Fitting a nanobody to a lysine-rich patch on an HMA domain

A surface crowded with lysine and arginine poses a double problem for a binder. The charged tips of these side chains are mobile and well hydrated, while their stems and the nonpolar residues between them offer surface to pack against. The site studied here, on an HMA domain-containing protein from an unclassified Spiroplasma, had this mixed character. The binder was a 114-residue nanobody, numbered sequentially along its chain rather than by an antibody scheme. All structures and effects on binding were computed, not measured.

Target sequence: MTLVKIHVPELICSSCSMAIEKRLKKIPNIEFQIGIVTRTVKITYDETLVTKEVIFQQIKKAGYDFDEIATEQL

Starting nanobody: QVQLVETGGGLVQPGGSLRLSCTASGFDDDPDFMTWYRQAPGKQRELVAVILVDNDTTNYTDSVRGRFTISRDNTKNMVYLQMNSLKPEDTAVYYCNVDGDDSWGQGTQVTVSS

In silico complex, binder last:
């Protein structure tokens, strides 16, 4: 499992977090936490099944730009 | 409402083969991920295989890698699981899923026994 943290400058409301959640939920064996106050998303994923680039593409498909803060293997 | 129908299960001897099929319908958007899961009695549902719709990239849990092959029909939202070299440990109800949807089909029973 790998943890990636991203900052999403436009994550300002619950409907924004719902759109991101809908996309992330599609990914098998995904766990995530959305912090609206901090505008961050913490994503735990199975790196043997999907790549970090697949995670990022789902965020972009939700319509949001983002910046990667950190990535660490757990 | 997403609807999933799994078929192709059966009783087979160890070392045998089966091909499972899944028909998926009721999606508003085109799928991004298609998956197979299985659940043995008294165990949690576990991932078996995933296929990414955009580029047909496939991945498998270690216990089936090299024996099972996931594939799909680009035109019909159908997903398949070719299961070769079956073992008694593969005995389970097999379920397909699309995009992590909360809806599940009835599944198809695979029994590997002599």
């Amino acid at each position: 499992m790998t943890l990636v943290k991203i900052h999403v400058p436009e994550l300002i409301c619950s409907s924004c977090s719902m759109a991101i959640e809908k996309r992330l939920k599609k990914i098998p064996n995904i766990e995530f936490q959305i912090g609206i106050v901090t505008r961050t998303v913490k994503i735990t994923y199975d790196e043997t099944l999907v790549t970090k680039e697949v995670i990022f593409q789902q965020i972009k498909k939700a319509g949001y730009d983002f910046d990667e803060i950190a990535t660490e293997q757990l | 409402q997403v609807q999933l129908v799994e078929t192709g299960g059966g009783l087979v001897q160890p070392g045998g083969s089966l091909r499972l099929s899944c028909t998926a319908s009721g999606f508003d958007d085109d799928p991004d991920f298609m998956t197979w899961y299985r659940q043995a009695p008294g165990k949690q549902r576990e991932l078996v295989a995933v296929i990414l719709v955009d580029n047909d990239t496939t991945n498998y849990t270690d216990s089936v890698r090299g024996r099972f092959t996931i594939s799909r029909d680009n035109t019909k939202n159908m997903v398949y699981l070719q299961m070769n070299s079956l073992k008694p440990e593969d005995t389970a109800v097999y379920y397909c899923n699309v995009d992590g949807d909360d809806s599940w089909g009835q599944g198809t029973q695979v029994t590997v026994s002599s």

In the starting model, the nanobody's D32 formed salt bridges with the target's R23, K26 and K61, and its D54, D99 and D102 paired with K61, K26 and K25, respectively. Its F33 lay against the target's K26, I27, P28, V54 and Q58. Each round made one or two swaps in the baseline, the best design so far, and was judged against it.

The first round tried D29->P in CDR1, and the variant ranked far lower. The aspartate had only grazed the target's K22, and the proline variant could not be placed reliably on the target. Proline removes the charge and restricts the backbone, so it may have disturbed the loop that carries D32 and F33.

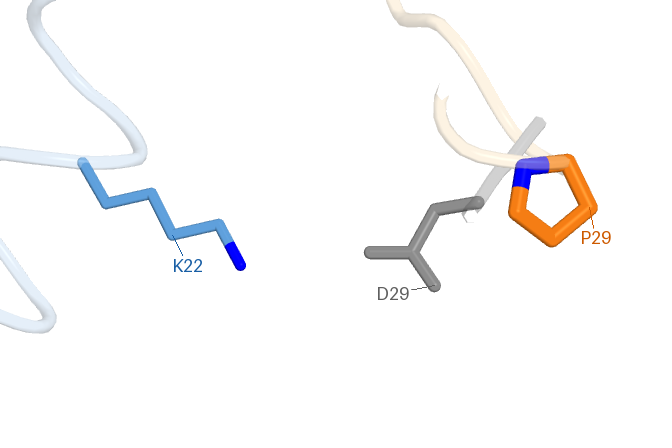
D29->P is overlaid on the baseline pose near K22, with the old side chain gray, the new one orange and target residues blue. Each close-up shows one of several predicted models, with close polar atoms joined by dashes; only those that persist from model to model count as bonds in the text.

Next came P31->I in CDR1 together with N55->G in CDR2, a pair that made a much poorer predicted binder. Neither original residue had a consistent contact with the target, and the variant's position was uncertain. The contacts offered no explanation, and this round could not separate the two swaps.

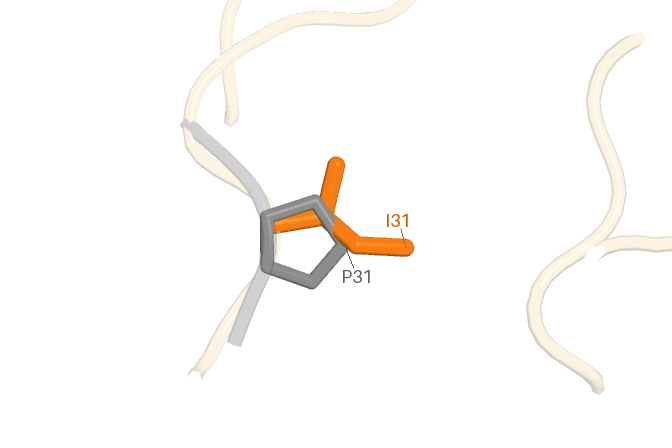
P31->I is overlaid on the baseline pose, with no target residue near enough to draw.

With D99->H in CDR3, the nanobody was less likely to bind, by the model. D99 had both packed against the target's K26 and paired with its charge, whereas the variant had no dependable pose. Histidine is mostly uncharged at neutral pH, so it was probably a weak substitute beside a lysine.

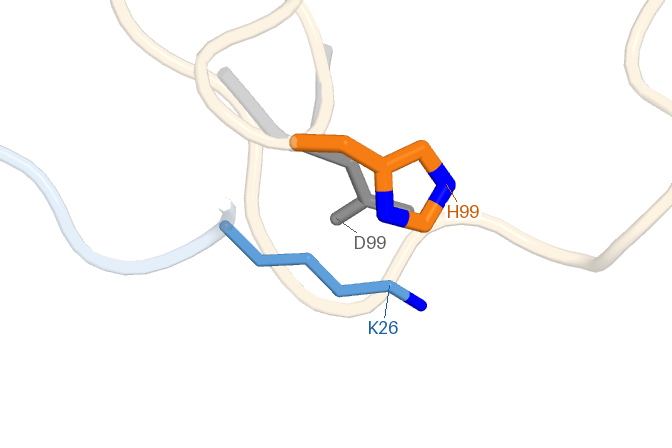
D99->H is overlaid on the baseline pose beside the target's K26.

The CDR2 swap D54->T was expected to reduce affinity sharply. It removed the carboxylate that had paired with the target's K61, and no clear binding arrangement emerged. Losing that salt bridge may have contributed, although one swap could not show that the position required a charge.

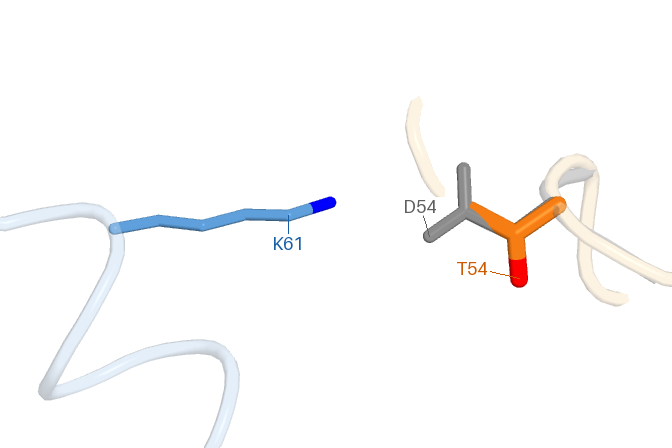
D54->T is overlaid on the baseline pose near the target's K61.

N55->G was then tested alone and ranked far below the baseline. N55 had no lasting target contact, yet the variant could not be positioned with confidence. Glycine's flexibility may have loosened CDR2. This swap was thus enough for a large drop, which left the effect of P31->I unknown.

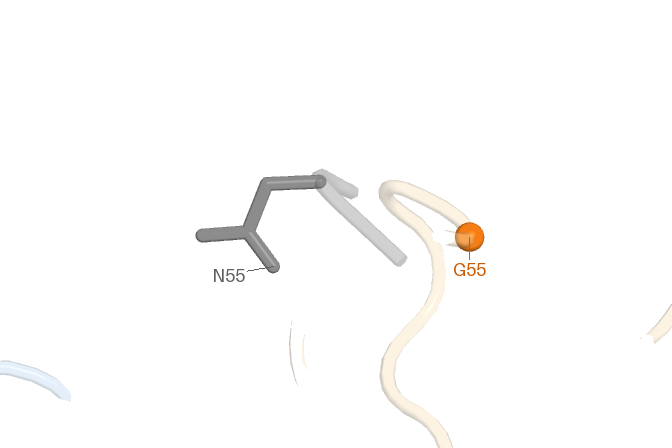
N55->G is overlaid on the baseline pose, with no target residue in drawing range.

L52->T, also in CDR2, gave a better predicted binder and became the baseline. The leucine had rested on the target's V54, while the smaller threonine kept no regular contact. Elsewhere, the nanobody's framework residue L47 gained packing against the target's N29. Trimming the side chain may have let the two surfaces settle together differently.

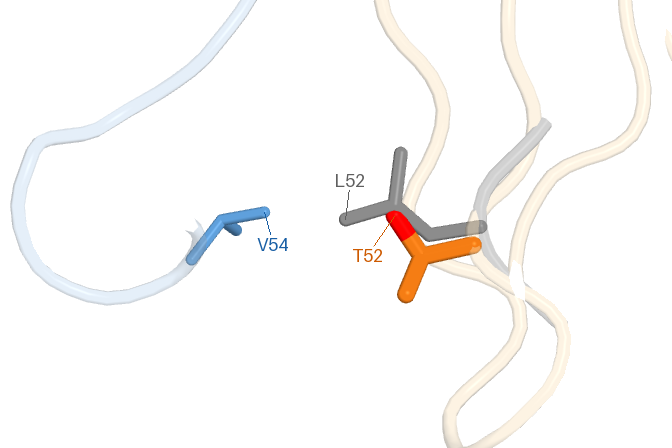
L52->T is shown near the target's V54.

The following round combined D54->I with G100->A in CDR3. The result ranked higher, and both swaps were carried forward. I54 gave up the salt bridge to K61 without finding another partner, and the nanobody's N59 lost its hydrogen bond to the backbone of the target's L49. G100 had brushed the target's K25 and K26, and alanine extended that light touch to I27 and P28. The added methyl group may have filled a little space or steadied the loop, but neither swap could be credited alone. Evidently, a design could advance without an acid at position 54.

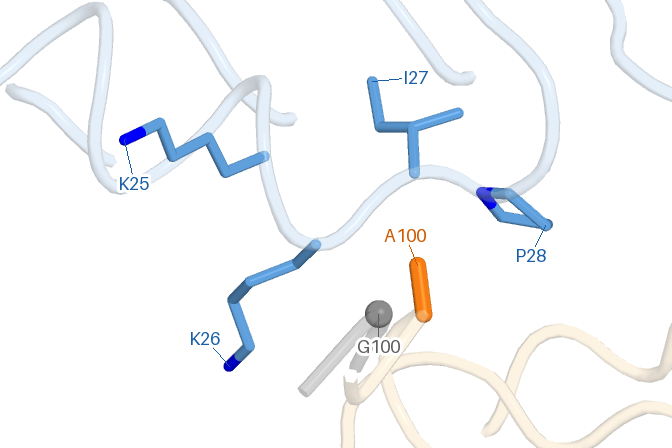
G100->A is shown beside the target's K25, K26, I27 and P28.

Pairing F33->A with D99->N left the nanobody far less likely to bind, by the model. Alanine removed the ring that had spanned the target's K26, I27, P28, V54 and Q58, and asparagine removed the charge facing K26. No trustworthy pose remained. Either loss could plausibly have caused the drop.

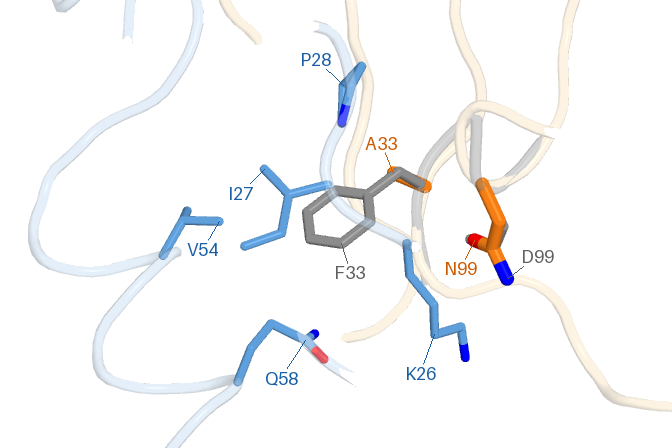
F33->A and D99->N are overlaid on the baseline pose among the target's K26, I27, P28, V54 and Q58.

N59->I in CDR2 produced a much poorer predicted binder. Asparagine and isoleucine both packed against the target's L49, so the contacts did not account for the difference. Placing a more hydrophobic residue next to a leucine brought no predicted benefit here.

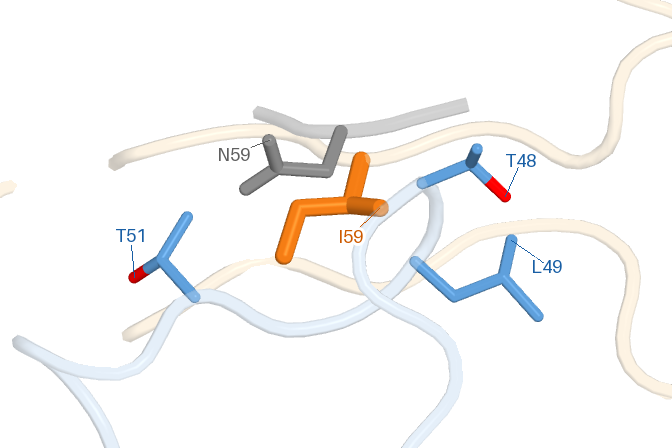
N59->I is shown near the target's T48, L49 and T51.

F33->W, made together with D99->N, ranked far lower. The variant had no reliable pose to compare with the broad packing of F33 and the salt bridge from D99 to the target's K26. Tryptophan kept an aromatic ring but may have been too large. Because both position 33 variants so far also carried N99, the lost charge could equally have explained both results.

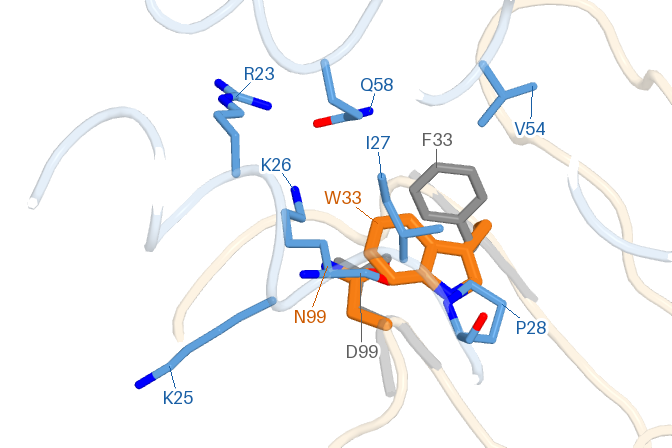
F33->W and D99->N are overlaid on the baseline pose, with target residues including K26, P28, V54 and Q58.

A large reduction in affinity was expected from N59->M combined with A100->V. Methionine kept the contact with the target's L49 and reached the target's V50 as well. Valine packed against P28, where alanine had lightly touched the whole stretch from K25 to P28. The nanobody's R65 also gained a hydrogen bond to the backbone of the target's T48. These new contacts did not explain the decline, and its cause could not be assigned to either swap.

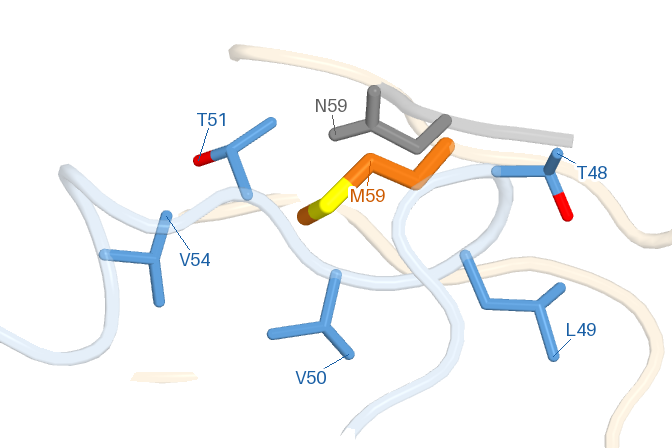
N59->M is shown with the target's T48, L49, V50, T51 and V54.

F33->E on its own made binding much less likely, by the model. The ring's packing gave way to an uncertain pose. Although the site was basic overall, F33 had sat largely on nonpolar surface from the target's I27, P28 and V54, where a carboxylate would probably be costly to bury. With D99 intact, this round showed that position 33 mattered in its own right.

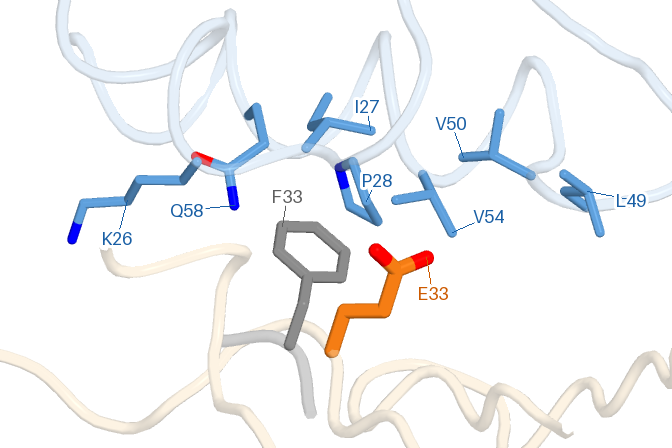
F33->E is shown among target residues including K26, I27, P28, V54 and Q58.

I54->E was expected to enhance affinity, and it joined the baseline. Isoleucine had made no sustained contact, whereas glutamate formed a salt bridge with the target's K61, as the original aspartate had. Since this swap came alone, the gain belonged to it, most likely through the restored charge pair. Glutamate and aspartate were never compared in the same background.

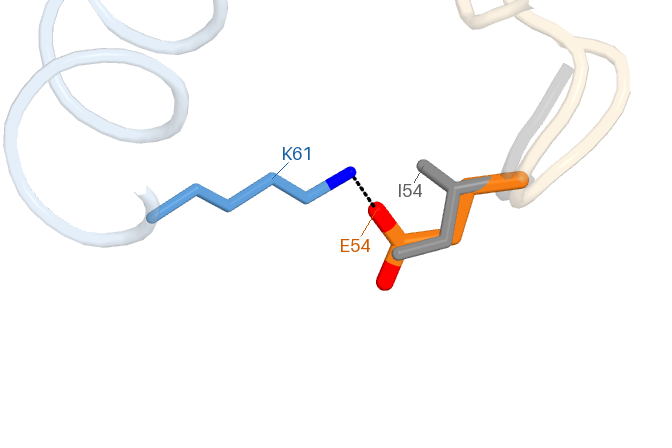
I54->E is shown with the target's K61.

With A100->W, the design fell far down the ranking. Alanine had just skimmed the target's K25 to P28, and the tryptophan variant had no well-defined placement. There was probably too little room for an indole ring between CDR3 and that stretch.

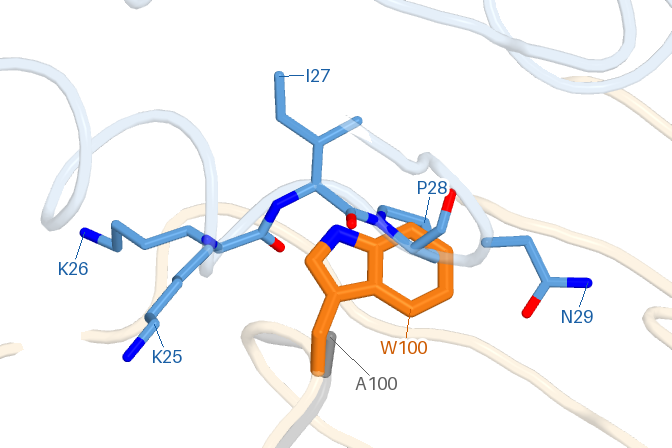
A100->W is overlaid on the baseline pose beside the target's K25 through N29.

T52->A yielded a poorer predicted binder. In the current baseline, threonine lightly touched the target's V54, and alanine lost even that. Threonine had now outranked both a larger and a smaller residue, suggesting that intermediate size suited the position, or that its hydroxyl helped to shape CDR2.

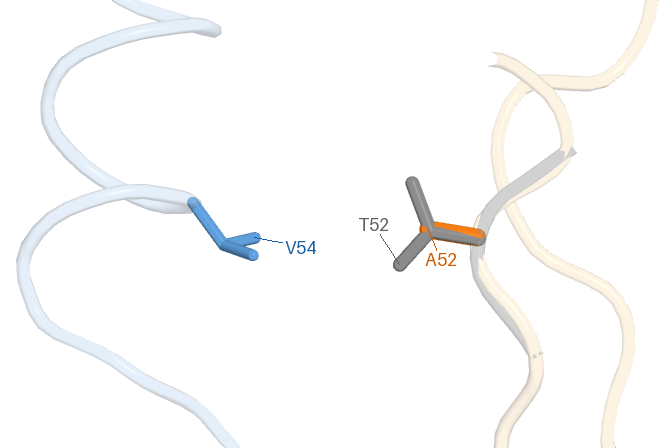
T52->A is shown near the target's V54.

After A100->P, the nanobody was far less likely to bind, by the model. Proline turned alanine's light touches into packing against the target's K26, I27 and P28, and the nanobody's D32 gained a hydrogen bond to the target's Q58. Closer contact was therefore no guide to the outcome. Proline may have strained CDR3 right beside D99.

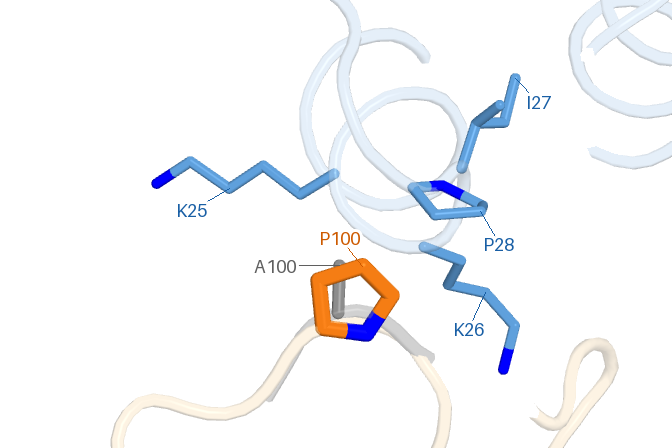
A100->P is shown against the target's K25, K26, I27 and P28.

N59->W was expected to reduce affinity greatly. Tryptophan still packed against the target's L49, but the nanobody's F33 lost contact with Q58, and its T35 and L47 both came away from P28. The bulky ring may have levered the surfaces apart. All three hydrophobic replacements for N59 had now appeared in much lower-ranked designs, hinting that a small polar residue fitted better.

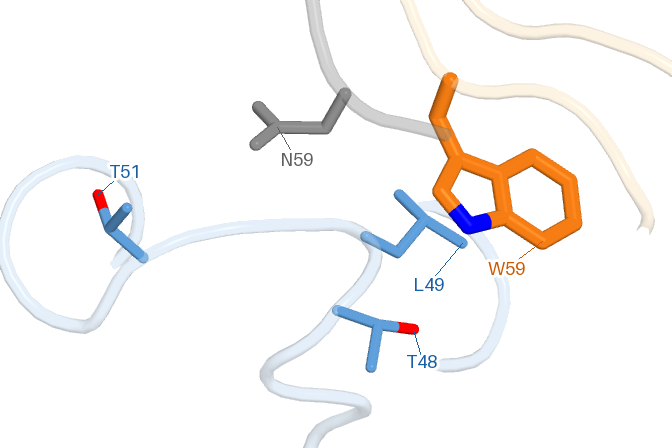
N59->W is shown near the target's T48, L49 and T51.

D99->G ranked far below the baseline. Glycine could supply neither the packing nor the salt bridge that aspartate had made with the target's K26, and the pose became unreliable. Together with the histidine result, this suggested that the acidic side chain was important, though added loop flexibility may also have hurt.

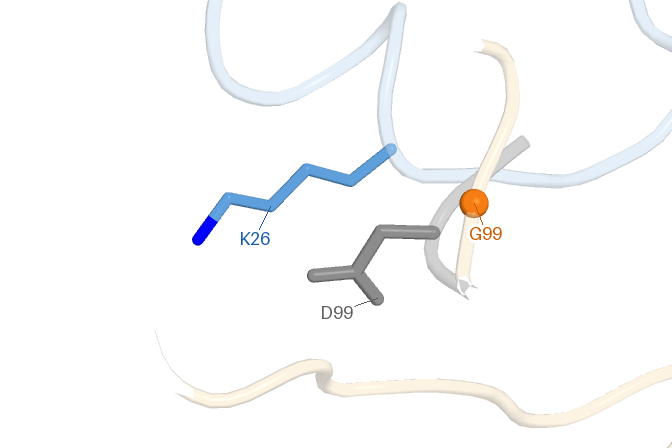
D99->G is overlaid on the baseline pose beside the target's K26.

The best design overall was the baseline established by I54->E. It differed from the start by L52->T, D54->E and G100->A, was a far better predicted binder, and had a confidently modelled interface.

Final nanobody: QVQLVETGGGLVQPGGSLRLSCTASGFDDDPDFMTWYRQAPGKQRELVAVITVENDTTNYTDSVRGRFTISRDNTKNMVYLQMNSLKPEDTAVYYCNVDADDSWGQGTQVTVSS

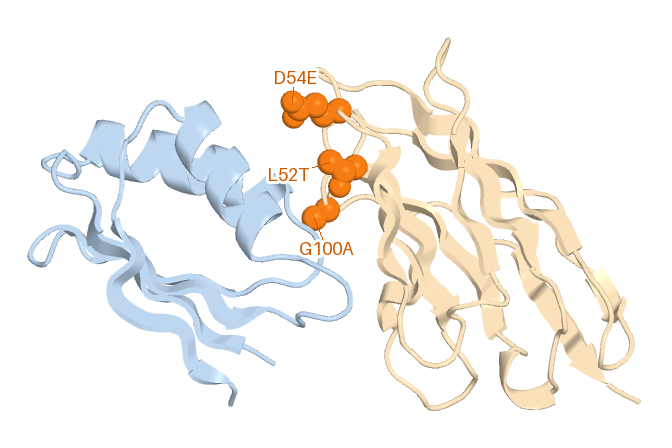
The final complex is shown with the target pale blue, the nanobody pale orange and the side chains that differ from the start as orange spheres.

For this target, the predictions favor a nonpolar center ringed by acids. The nanobody's F33 covered the target's K26, I27, P28, V54 and Q58. Its T35, L47 and V50 gathered around the target's P28, while L47 and N59 lay against L49. Around them, the nanobody's D29 paired with K22, D32 with R23, K26 and K61, E54 with K61, and D99 with K26. Its D30 added a backbone hydrogen bond to K26. The roles of D30, D32, T35, L47 and V50 rested on the modelled structure alone, since none was swapped.

The favored choices on the nanobody are phenylalanine at 33, aspartate at 29 and 99, glutamate at 54, threonine at 52, asparagine at 55 and 59, and a small residue such as alanine at 100. The predictions argue against a charge at 33, a neutral residue at 99, proline at 29 or 100, glycine at 55, and hydrophobic bulk at 59 or 100. They favor matched charges and modest side chains over extra contacts, which repeatedly appeared in designs that ranked lower.